Scientist: The target is cytochrome c from Burkholderiaceae.

Target sequence: MNALSRLVRTLRQHGLPILLLACGAASARAQTIDNARALQNYTLNCMGCHSPTGAGVAGKIPPLRHALGYFMHLPQGREFAVRVPGASNSALDDSELAEVVNWLLISYNREELPADFRPYTAEEVARLRRPALAEVAQRRAHLVEMLHRQGITDVKPSY

Starting binder: NEVLKLLKDLLKAAEKFKKGDDEEENVEKLKKAARDFFKQESEDEADEIVDQIELLYEGGKSRDIIVQFVLKSIGWFIIELEEANQ

This is the structural model for those sequences.
Amino acid sequence: MNALSRLVRTLRQHGLPILLLACGAASARAQTIDNARALQNYTLNCMGCHSPTGAGVAGKIPPLRHALGYFMHLPQGREFAVRVPGASNSALDDSELAEVVNWLLISYNREELPADFRPYTAEEVARLRRPALAEVAQRRAHLVEMLHRQGITDVKPSY
Amino acid sequence: NEVLKLLKDLLKAAEKFKKGDDEEENVEKLKKAARDFFKQESEDEADEIVDQIELLYEGGKSRDIIVQFVLKSIGWFIIELEEANQ
């Protein structure tokens, strides 16, 4: 019986399953956002329309702050966020776009996110990102209606 | 006027920081000038912009990107100021 087998047996006796240790390590890797790189990419690709704070422009540009996170309650909302032309057609690759969107969600939308929110991956962005949406305002309004039916009523259809 | 004075101070601090001399000292001067300028709109906004300058600097991003962030933030402040005066 080797030292590894004894260690595993000891950990199970004290209610410390090895799976929890592995989950902790995986979670740390999955949460790695380079915040400075994300802010640089936001500055270059998003800030010209959405302002330094993500507030947008009333009546013209929807806010990202305290708004985008509501859409994460719907699979269709996760698709929408990366298919808007500003995201879909940006020069960012799929990994960079995932990082900026995750940064926006965590930094500007922590209170609006679902408790079980899982960050985007490059693979999910690659699957969802294209083609760019043509009727963004209509799609957003439809998603807001769906959110309202789920009892999420703080998100406004207008901005 | 105070807005114009603070704007000139911020632009000077950004220009000096861009040159690269005394980088650690000049980024602190840039952050102070940014705080003084942007708090005219809101102290919370000023704090956020200063934190974002610090994030870029500590993250090893180029002086050009940091200055570009500051200039874009000034542009948004001016747009908002012009709309408030309509």
């Amino acid at each position: 019986m080797n030292a590894l087998s004894r260690l595993v047996r000891t950990l199970r006796q004290h209610g410390l399953p090895i799976l929890l240790l592995a989950c902790g390590a995986a979670s740390a890797r999955a949460q790695t956002i380079d915040n400075a790189r994300a802010l640089q990419n936001y500055t270059l690709n998003c800030m010209g329309c959405h302002s330094p704070t993500g507030a947008g422009v009333a009546g013209k540009i929807p806010p990202l702050r305290h708004a985008l996170g509501y859409f994460m309650h719907l699979p269709q909302g996760r698709e929408f966020a990366v298919r808007v032309p500003g995201a879909s057609n940006s020069a960012l690759d799929d990994s960079e776009l995932a990082e900026v969107v995750n940064w926006l969600l965590i930094s500007y939308n922590r209170e609006e996110l679902p408790a079980d929110f899982r960050p985007y991956t490059a693979e999910e962005v690659a699957r969802l990102r294209r083609p760019a949406l043509a009727e963004v305002a209509q799609r957003r309004a439809h998603l807001v209606e769906m959110l309202h039916r789920q009892g999420i009523t703080d998100v406004k259809p207008s901005y | 006027n105070e807005v114009l004075k603070l704007l000139k101070d911020l632009l000077k601090a950004a220009e000096k920081f861009k040159k690269g001399d005394d980088e650690e000292e000049n980024v602190e001067k840039l952050k102070k000038a940014a705080r003084d300028f942007f708090k005219q709109e809101s102290e919370d906004e000023a704090d956020e912009i200063v934190d974002q300058i610090e994030l870029l600097y500590e993250g090893g991003k180029s002086r050009d990107i940091i200055v570009q962030f500051v200039l874009k933030s000034i542009g948004w402040f001016i747009i908002e100021l012009e709309e408030a005066n309509q």

Colleague: All structures and binding outcomes here are computational predictions, and none has been measured.

Scientist: The first trial combines L56E, K72A and W76K. Binder Leu56 touches target Leu39 and Gln40. Lys72 touches target Met47 and hydrogen-bonds to Thr43's backbone. Trp76 hydrogen-bonds to Met47's backbone and covers target Gly48, Cys49, Ser51, Pro52 and Val57. Does the variant hold on more tightly?

Colleague: Seemingly not; its predicted grip loosens greatly, leaving no reliable placement. Burying charges in place of hydrophobic side chains is probably costly, though no single mutation can be blamed. The start remains the running best.

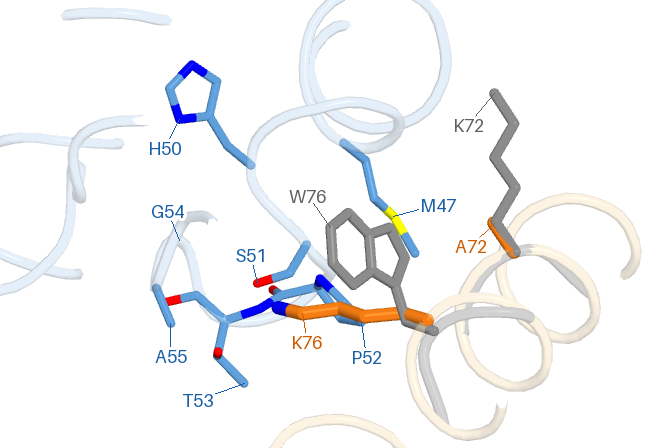
W76K and K72A overlaid on the earlier pose, with old side chains gray, new ones orange, and target residues, including Met47 and Pro52, blue. Throughout, dashed lines are the polar contacts of just the one model drawn; some don't hold up in repeat predictions, and the text doesn't count them.

Scientist: Binder Gln68 only grazes target Leu44. What is the expected effect of Q68R?

Colleague: Essentially none, so it is dropped. Arginine also just brushes Leu44, suggesting a peripheral position. Binder Gln52 gains a hydrogen bond to target Pro52's backbone, without evident benefit.

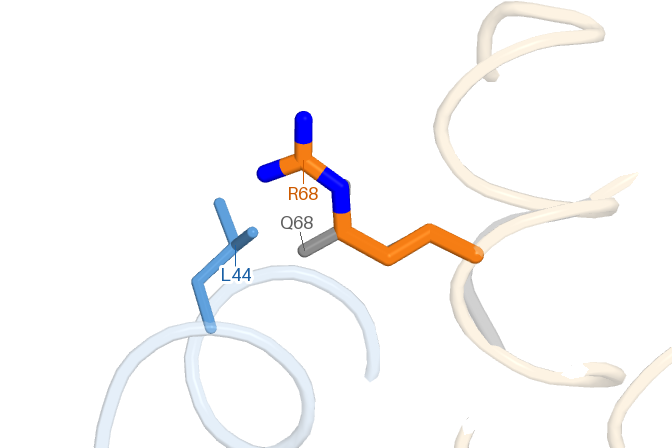
Q68R beside target Leu44.

Scientist: Next come E45R, L56G and F69P. Binder Glu45 grazes target Thr53, Leu56 meets Leu39 and Gln40, and Phe69 rests against target Thr43 and Met47. With only these differences, would binding remain the same?

Colleague: No, it is predicted to fall sharply, with no dependable pose, so we discard them. Glycine and proline remove packing surface and can destabilize helices, but the effects aren't separated here.

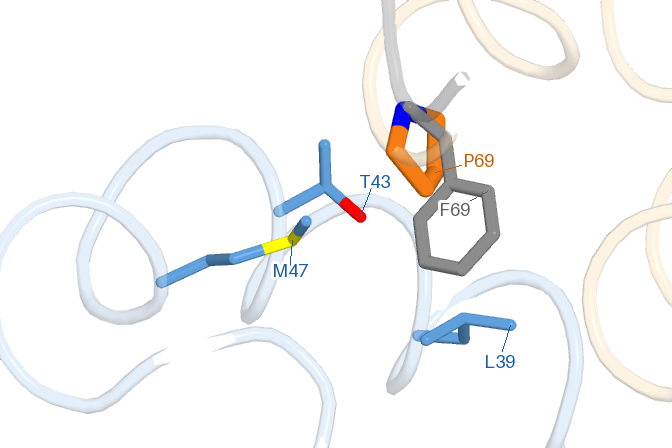
F69P overlaid on the earlier pose near target Leu39, Thr43 and Met47.

Scientist: Now Q52L, K61R and F69Y. Binder Gln52 touches target Leu39, loop residue Lys61 meets target Ala36 and Arg37, and Phe69 contacts Thr43 and Met47. Should I worry about binding?

Colleague: No, it is predicted to improve, making this the running best. Those contacts persist, while Arg61 hydrogen-bonds to target Gln40 and Tyr69 to target Pro52's backbone. Binder Glu48 also reaches target Thr53 and Tyr108, and binder Ile49 meets Pro52. The added hydrogen bonds and a greasier partner for Leu39 may all contribute.

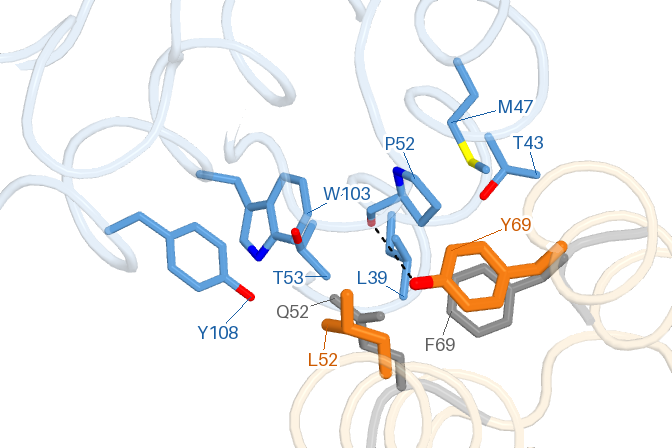
F69Y and Q52L near target Leu39, Thr43, Met47 and Pro52.

Scientist: Glu45, on the binder's third helix, skims target Thr53. Is E45Y worth pursuing?

Colleague: Yes, it is predicted to bind better and joins the running best. Tyrosine settles against Thr53, probably offering a broader surface, although binder Ile65 loses contact with target Thr43.

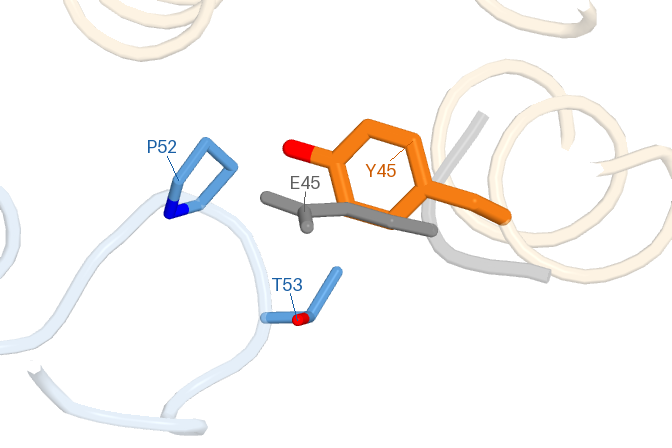
E45Y beside target Pro52 and Thr53.

Scientist: Gly59, on the same helix, scarcely reaches target Ala36. Does G59W tighten the grip?

Colleague: Seemingly not; predicted binding is far weaker, so glycine stays. No trustworthy pose emerges, but there may simply be no room for tryptophan.

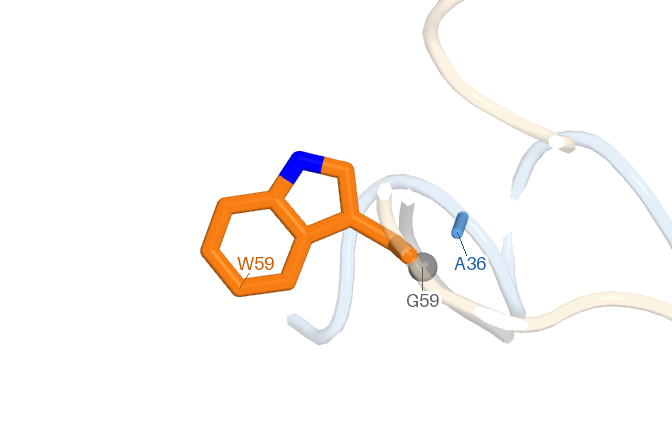
G59W beside target Ala36.

Scientist: Lys72, on the binder's fourth helix, touches target Met47 and hydrogen-bonds to Thr43's backbone. What should I expect from K72L?

Colleague: It is expected to enhance binding, and we carry it forward. Leucine gives up the hydrogen bond but keeps the Met47 contact, and binder Leu55 gains target Thr32. Removing a charge beside nonpolar methionine may be what helps.

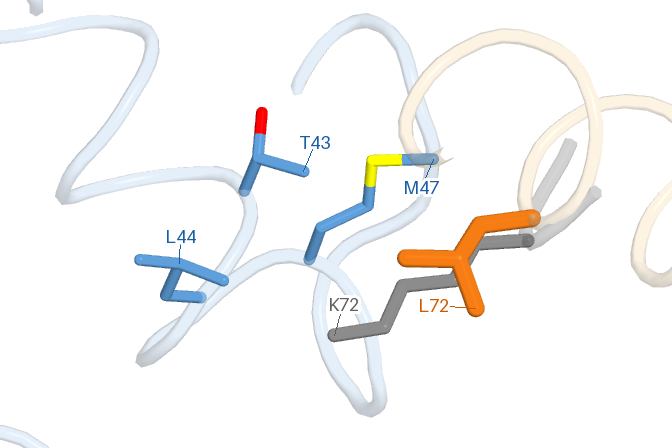
K72L near target Thr43, Leu44 and Met47.

Scientist: Binder Glu48 touches target Thr53 and forms a salt bridge with target Arg65. If E48R were the only difference from the running best, would binding remain the same?

Colleague: No, it is predicted to decrease, so glutamate stays. Arginine touches both residues, but likely repels Arg65 where glutamate attracts it.

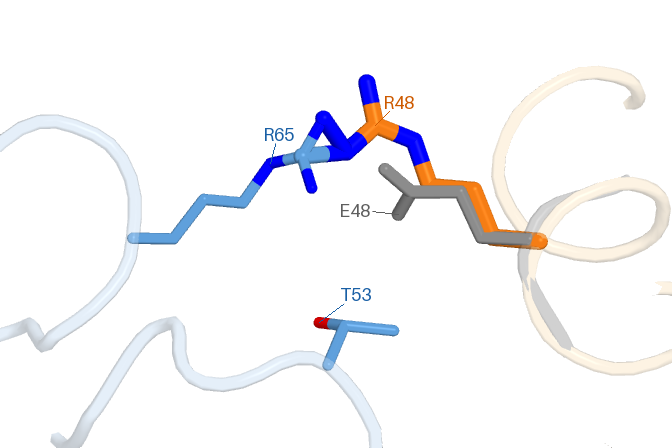
E48R near target Thr53 and Arg65.

Scientist: E48T replaces that same salt-bridging glutamate. Should I be concerned?

Colleague: Yes, binding is predicted to worsen, and we drop it. Threonine keeps Thr53 but loses Arg65, while binder Leu55 and Arg61 lose packing against target Thr32 and Gln40, respectively. Since a neutral replacement also suffers, the salt bridge itself seems valuable.

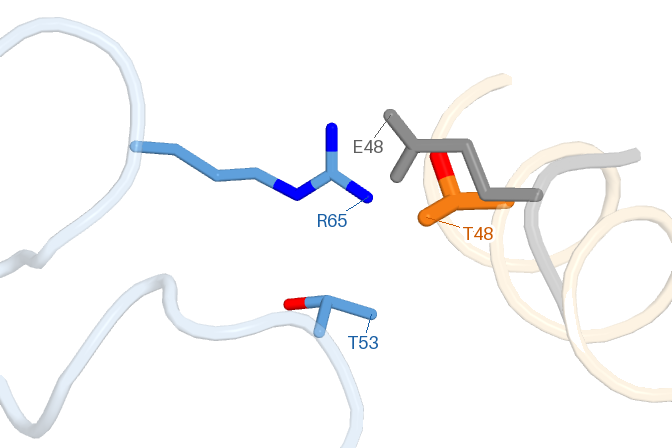
E48T near target Thr53 and Arg65.

Scientist: Consider D21G, I65L and Q68K. Binder Asp21 sits in a loop without lasting target contact, Ile65 lies against target Gln40, Thr43 and Leu44, and Gln68 grazes Leu44. Is this worth pursuing?

Colleague: No, it is predicted to bind worse. Gly21 stays uninvolved and Lys68 meets Leu44, but Leu65 loses Thr43. Binder Leu55, Leu56 and Arg61 also lose target Thr32, Gln40 and Arg37, respectively. Isoleucine's shape may fit better, though this trial doesn't isolate it.

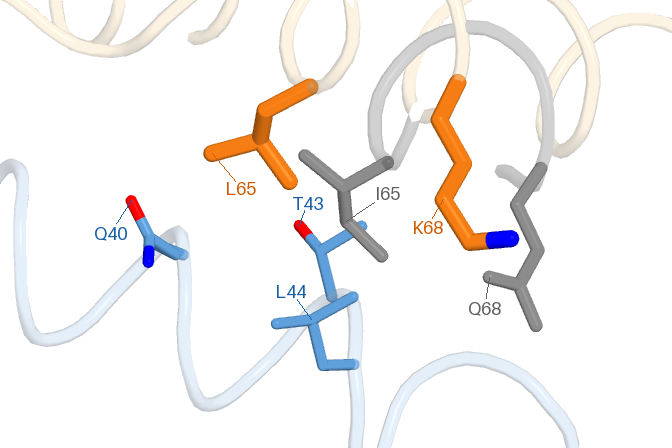
I65L and Q68K near target Gln40, Thr43 and Leu44.

Scientist: Binder Leu72 leans on target Met47. Does the L72Q variant hold on more tightly?

Colleague: Seemingly not; its predicted grip stays similar, so leucine remains. Glutamine keeps Met47 and restores the hydrogen bond to Thr43's backbone. That suggests being uncharged matters more here than being strongly hydrophobic.

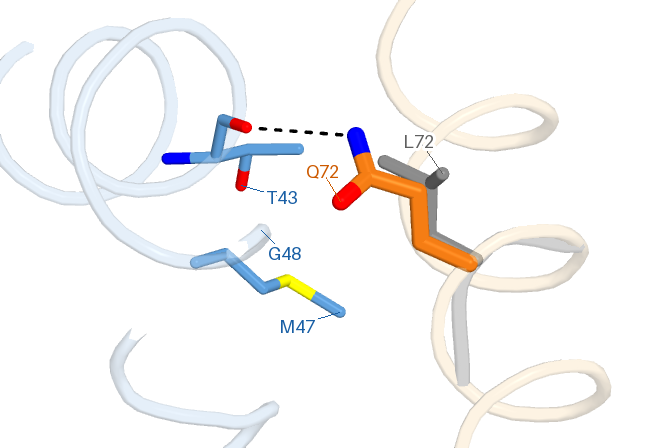
L72Q near target Thr43, Met47 and Gly48.

Scientist: Binder Leu56 contacts target Leu39 and Gln40. Briefly, what is the expected effect of L56A?

Colleague: It is expected to diminish binding, so we keep leucine. The pose shifts, and alanine touches target Ala36 instead. Binder Leu52 trades Leu39 for target Trp103 and Tyr108, binder Ile49 gains Thr53, and Leu55 loses Thr32 and Ala36. Leucine's bulk probably helps seat the helix.

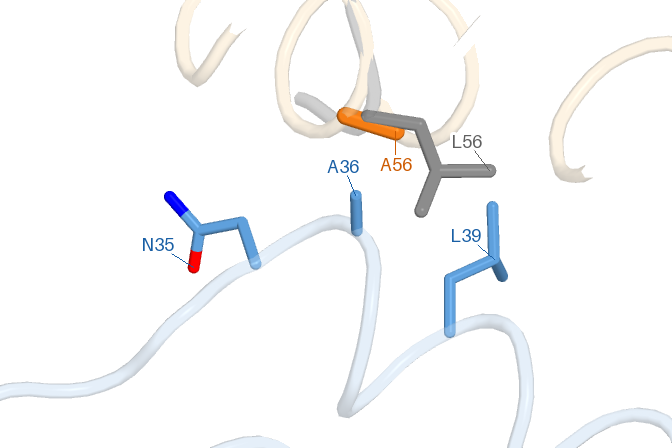
L56A near target Asn35, Ala36 and Leu39, with the old binder overlaid on the new pose.

Scientist: Binder Leu55 nestles among target Thr32, Asn35, Ala36 and Leu39. With L55V alone, would binding stay the same?

Colleague: No, it is predicted to decrease, and leucine stays. Valine misses Thr32 while keeping the others, and binder Tyr45 loses target Thr53. Valine's shorter reach and poorer fit in helices could both matter.

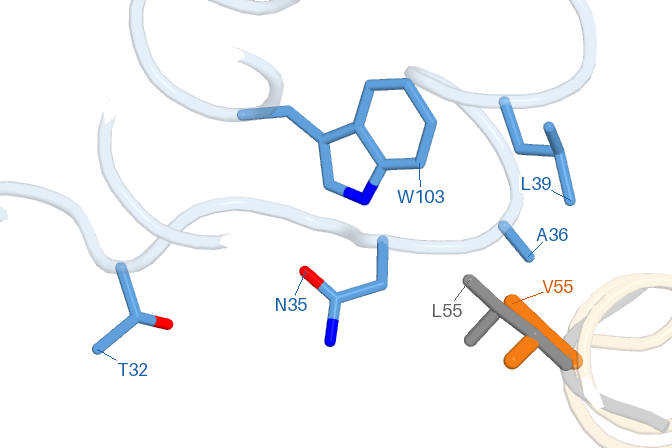
L55V among target Thr32, Asn35, Ala36 and Leu39.

Scientist: Binder Tyr45 lies against target Thr53. Should Y45D worry me?

Colleague: Yes, binding is predicted to worsen, so tyrosine remains. Aspartate makes no persistent contact, and binder Leu55 loses target Thr32. Both acidic residues trail tyrosine here, plausibly because neither covers Thr53 well.

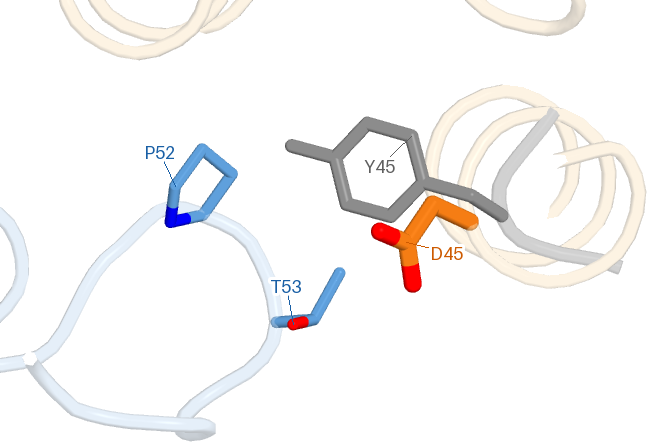
Y45D beside target Pro52 and Thr53.

Scientist: Binder Leu52 touches target Leu39. Is L52Y worth pursuing?

Colleague: No, its modelled binding is weaker. Tyrosine keeps Leu39 and adds target Trp103, but binder Tyr69 loses its packing and hydrogen bond with target Pro52, and Leu55 loses Thr32. The larger ring may nudge other contacts apart.

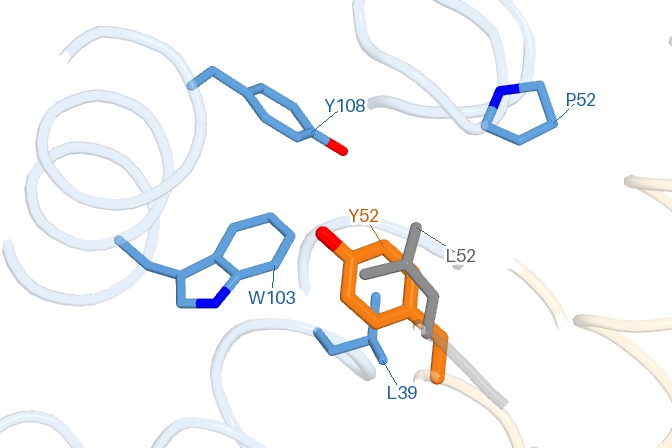
L52Y near target Leu39, Pro52, Trp103 and Tyr108.

Scientist: L55E replaces the binder leucine lying among target Thr32, Asn35, Ala36 and Leu39. Does it grip more tightly?

Colleague: Seemingly not; predicted binding drops steeply, and we discard it. The binder cannot be placed reliably, probably because a charge is costly in this snug, partly nonpolar patch.

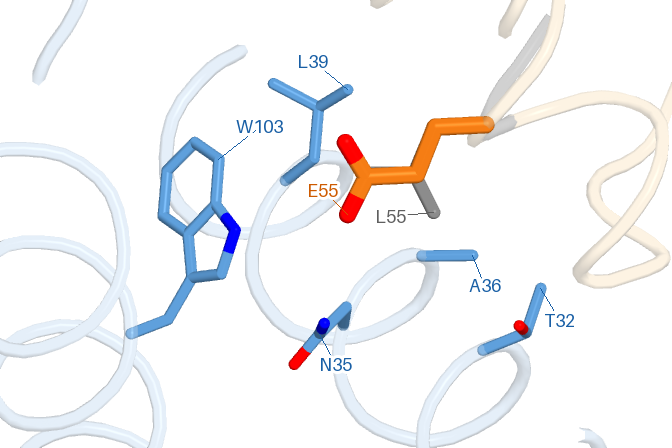
L55E overlaid on the earlier pose near target Thr32, Asn35, Ala36 and Leu39.

Scientist: Which design is best overall?

Colleague: The one carrying E45Y, Q52L, K61R, F69Y and K72L. It has a confidently modelled interface and is predicted to bind far better than the start.

Final binder: NEVLKLLKDLLKAAEKFKKGDDEEENVEKLKKAARDFFKQESEDYADEIVDLIELLYEGGRSRDIIVQYVLLSIGWFIIELEEANQ

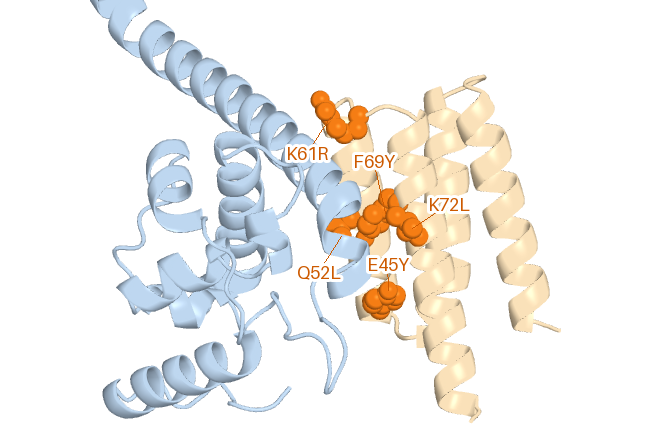
The final complex, with the target pale blue, the binder pale orange, and side chains differing from the start as orange spheres.

Scientist: What does this target want from a binder?

Colleague: The predictions favor leucines at binder positions 52, 55 and 56, gathered around target Leu39. On that same helix, they favor tyrosine at 45 against target Thr53 and glutamate at 48 opposite target Arg65.

On the next helix, they favor a sizeable uncharged residue at 72, leucine or glutamine, beside target Met47. Binder Ile65 supplies packing, Tyr69 and Trp76 combine aromatic surface with hydrogen bonds to the target's backbone, and loop residue Arg61 bonds to target Gln40, though none of these is tested alone.

They disfavor shrinking Leu55 or Leu56, putting an acid at 45 or 55, adding a bulky ring at 52 or 59, and losing the salt bridge. Less certainly, they also argue against introducing glycine or proline into the contact helices, or charges at 56 and 76.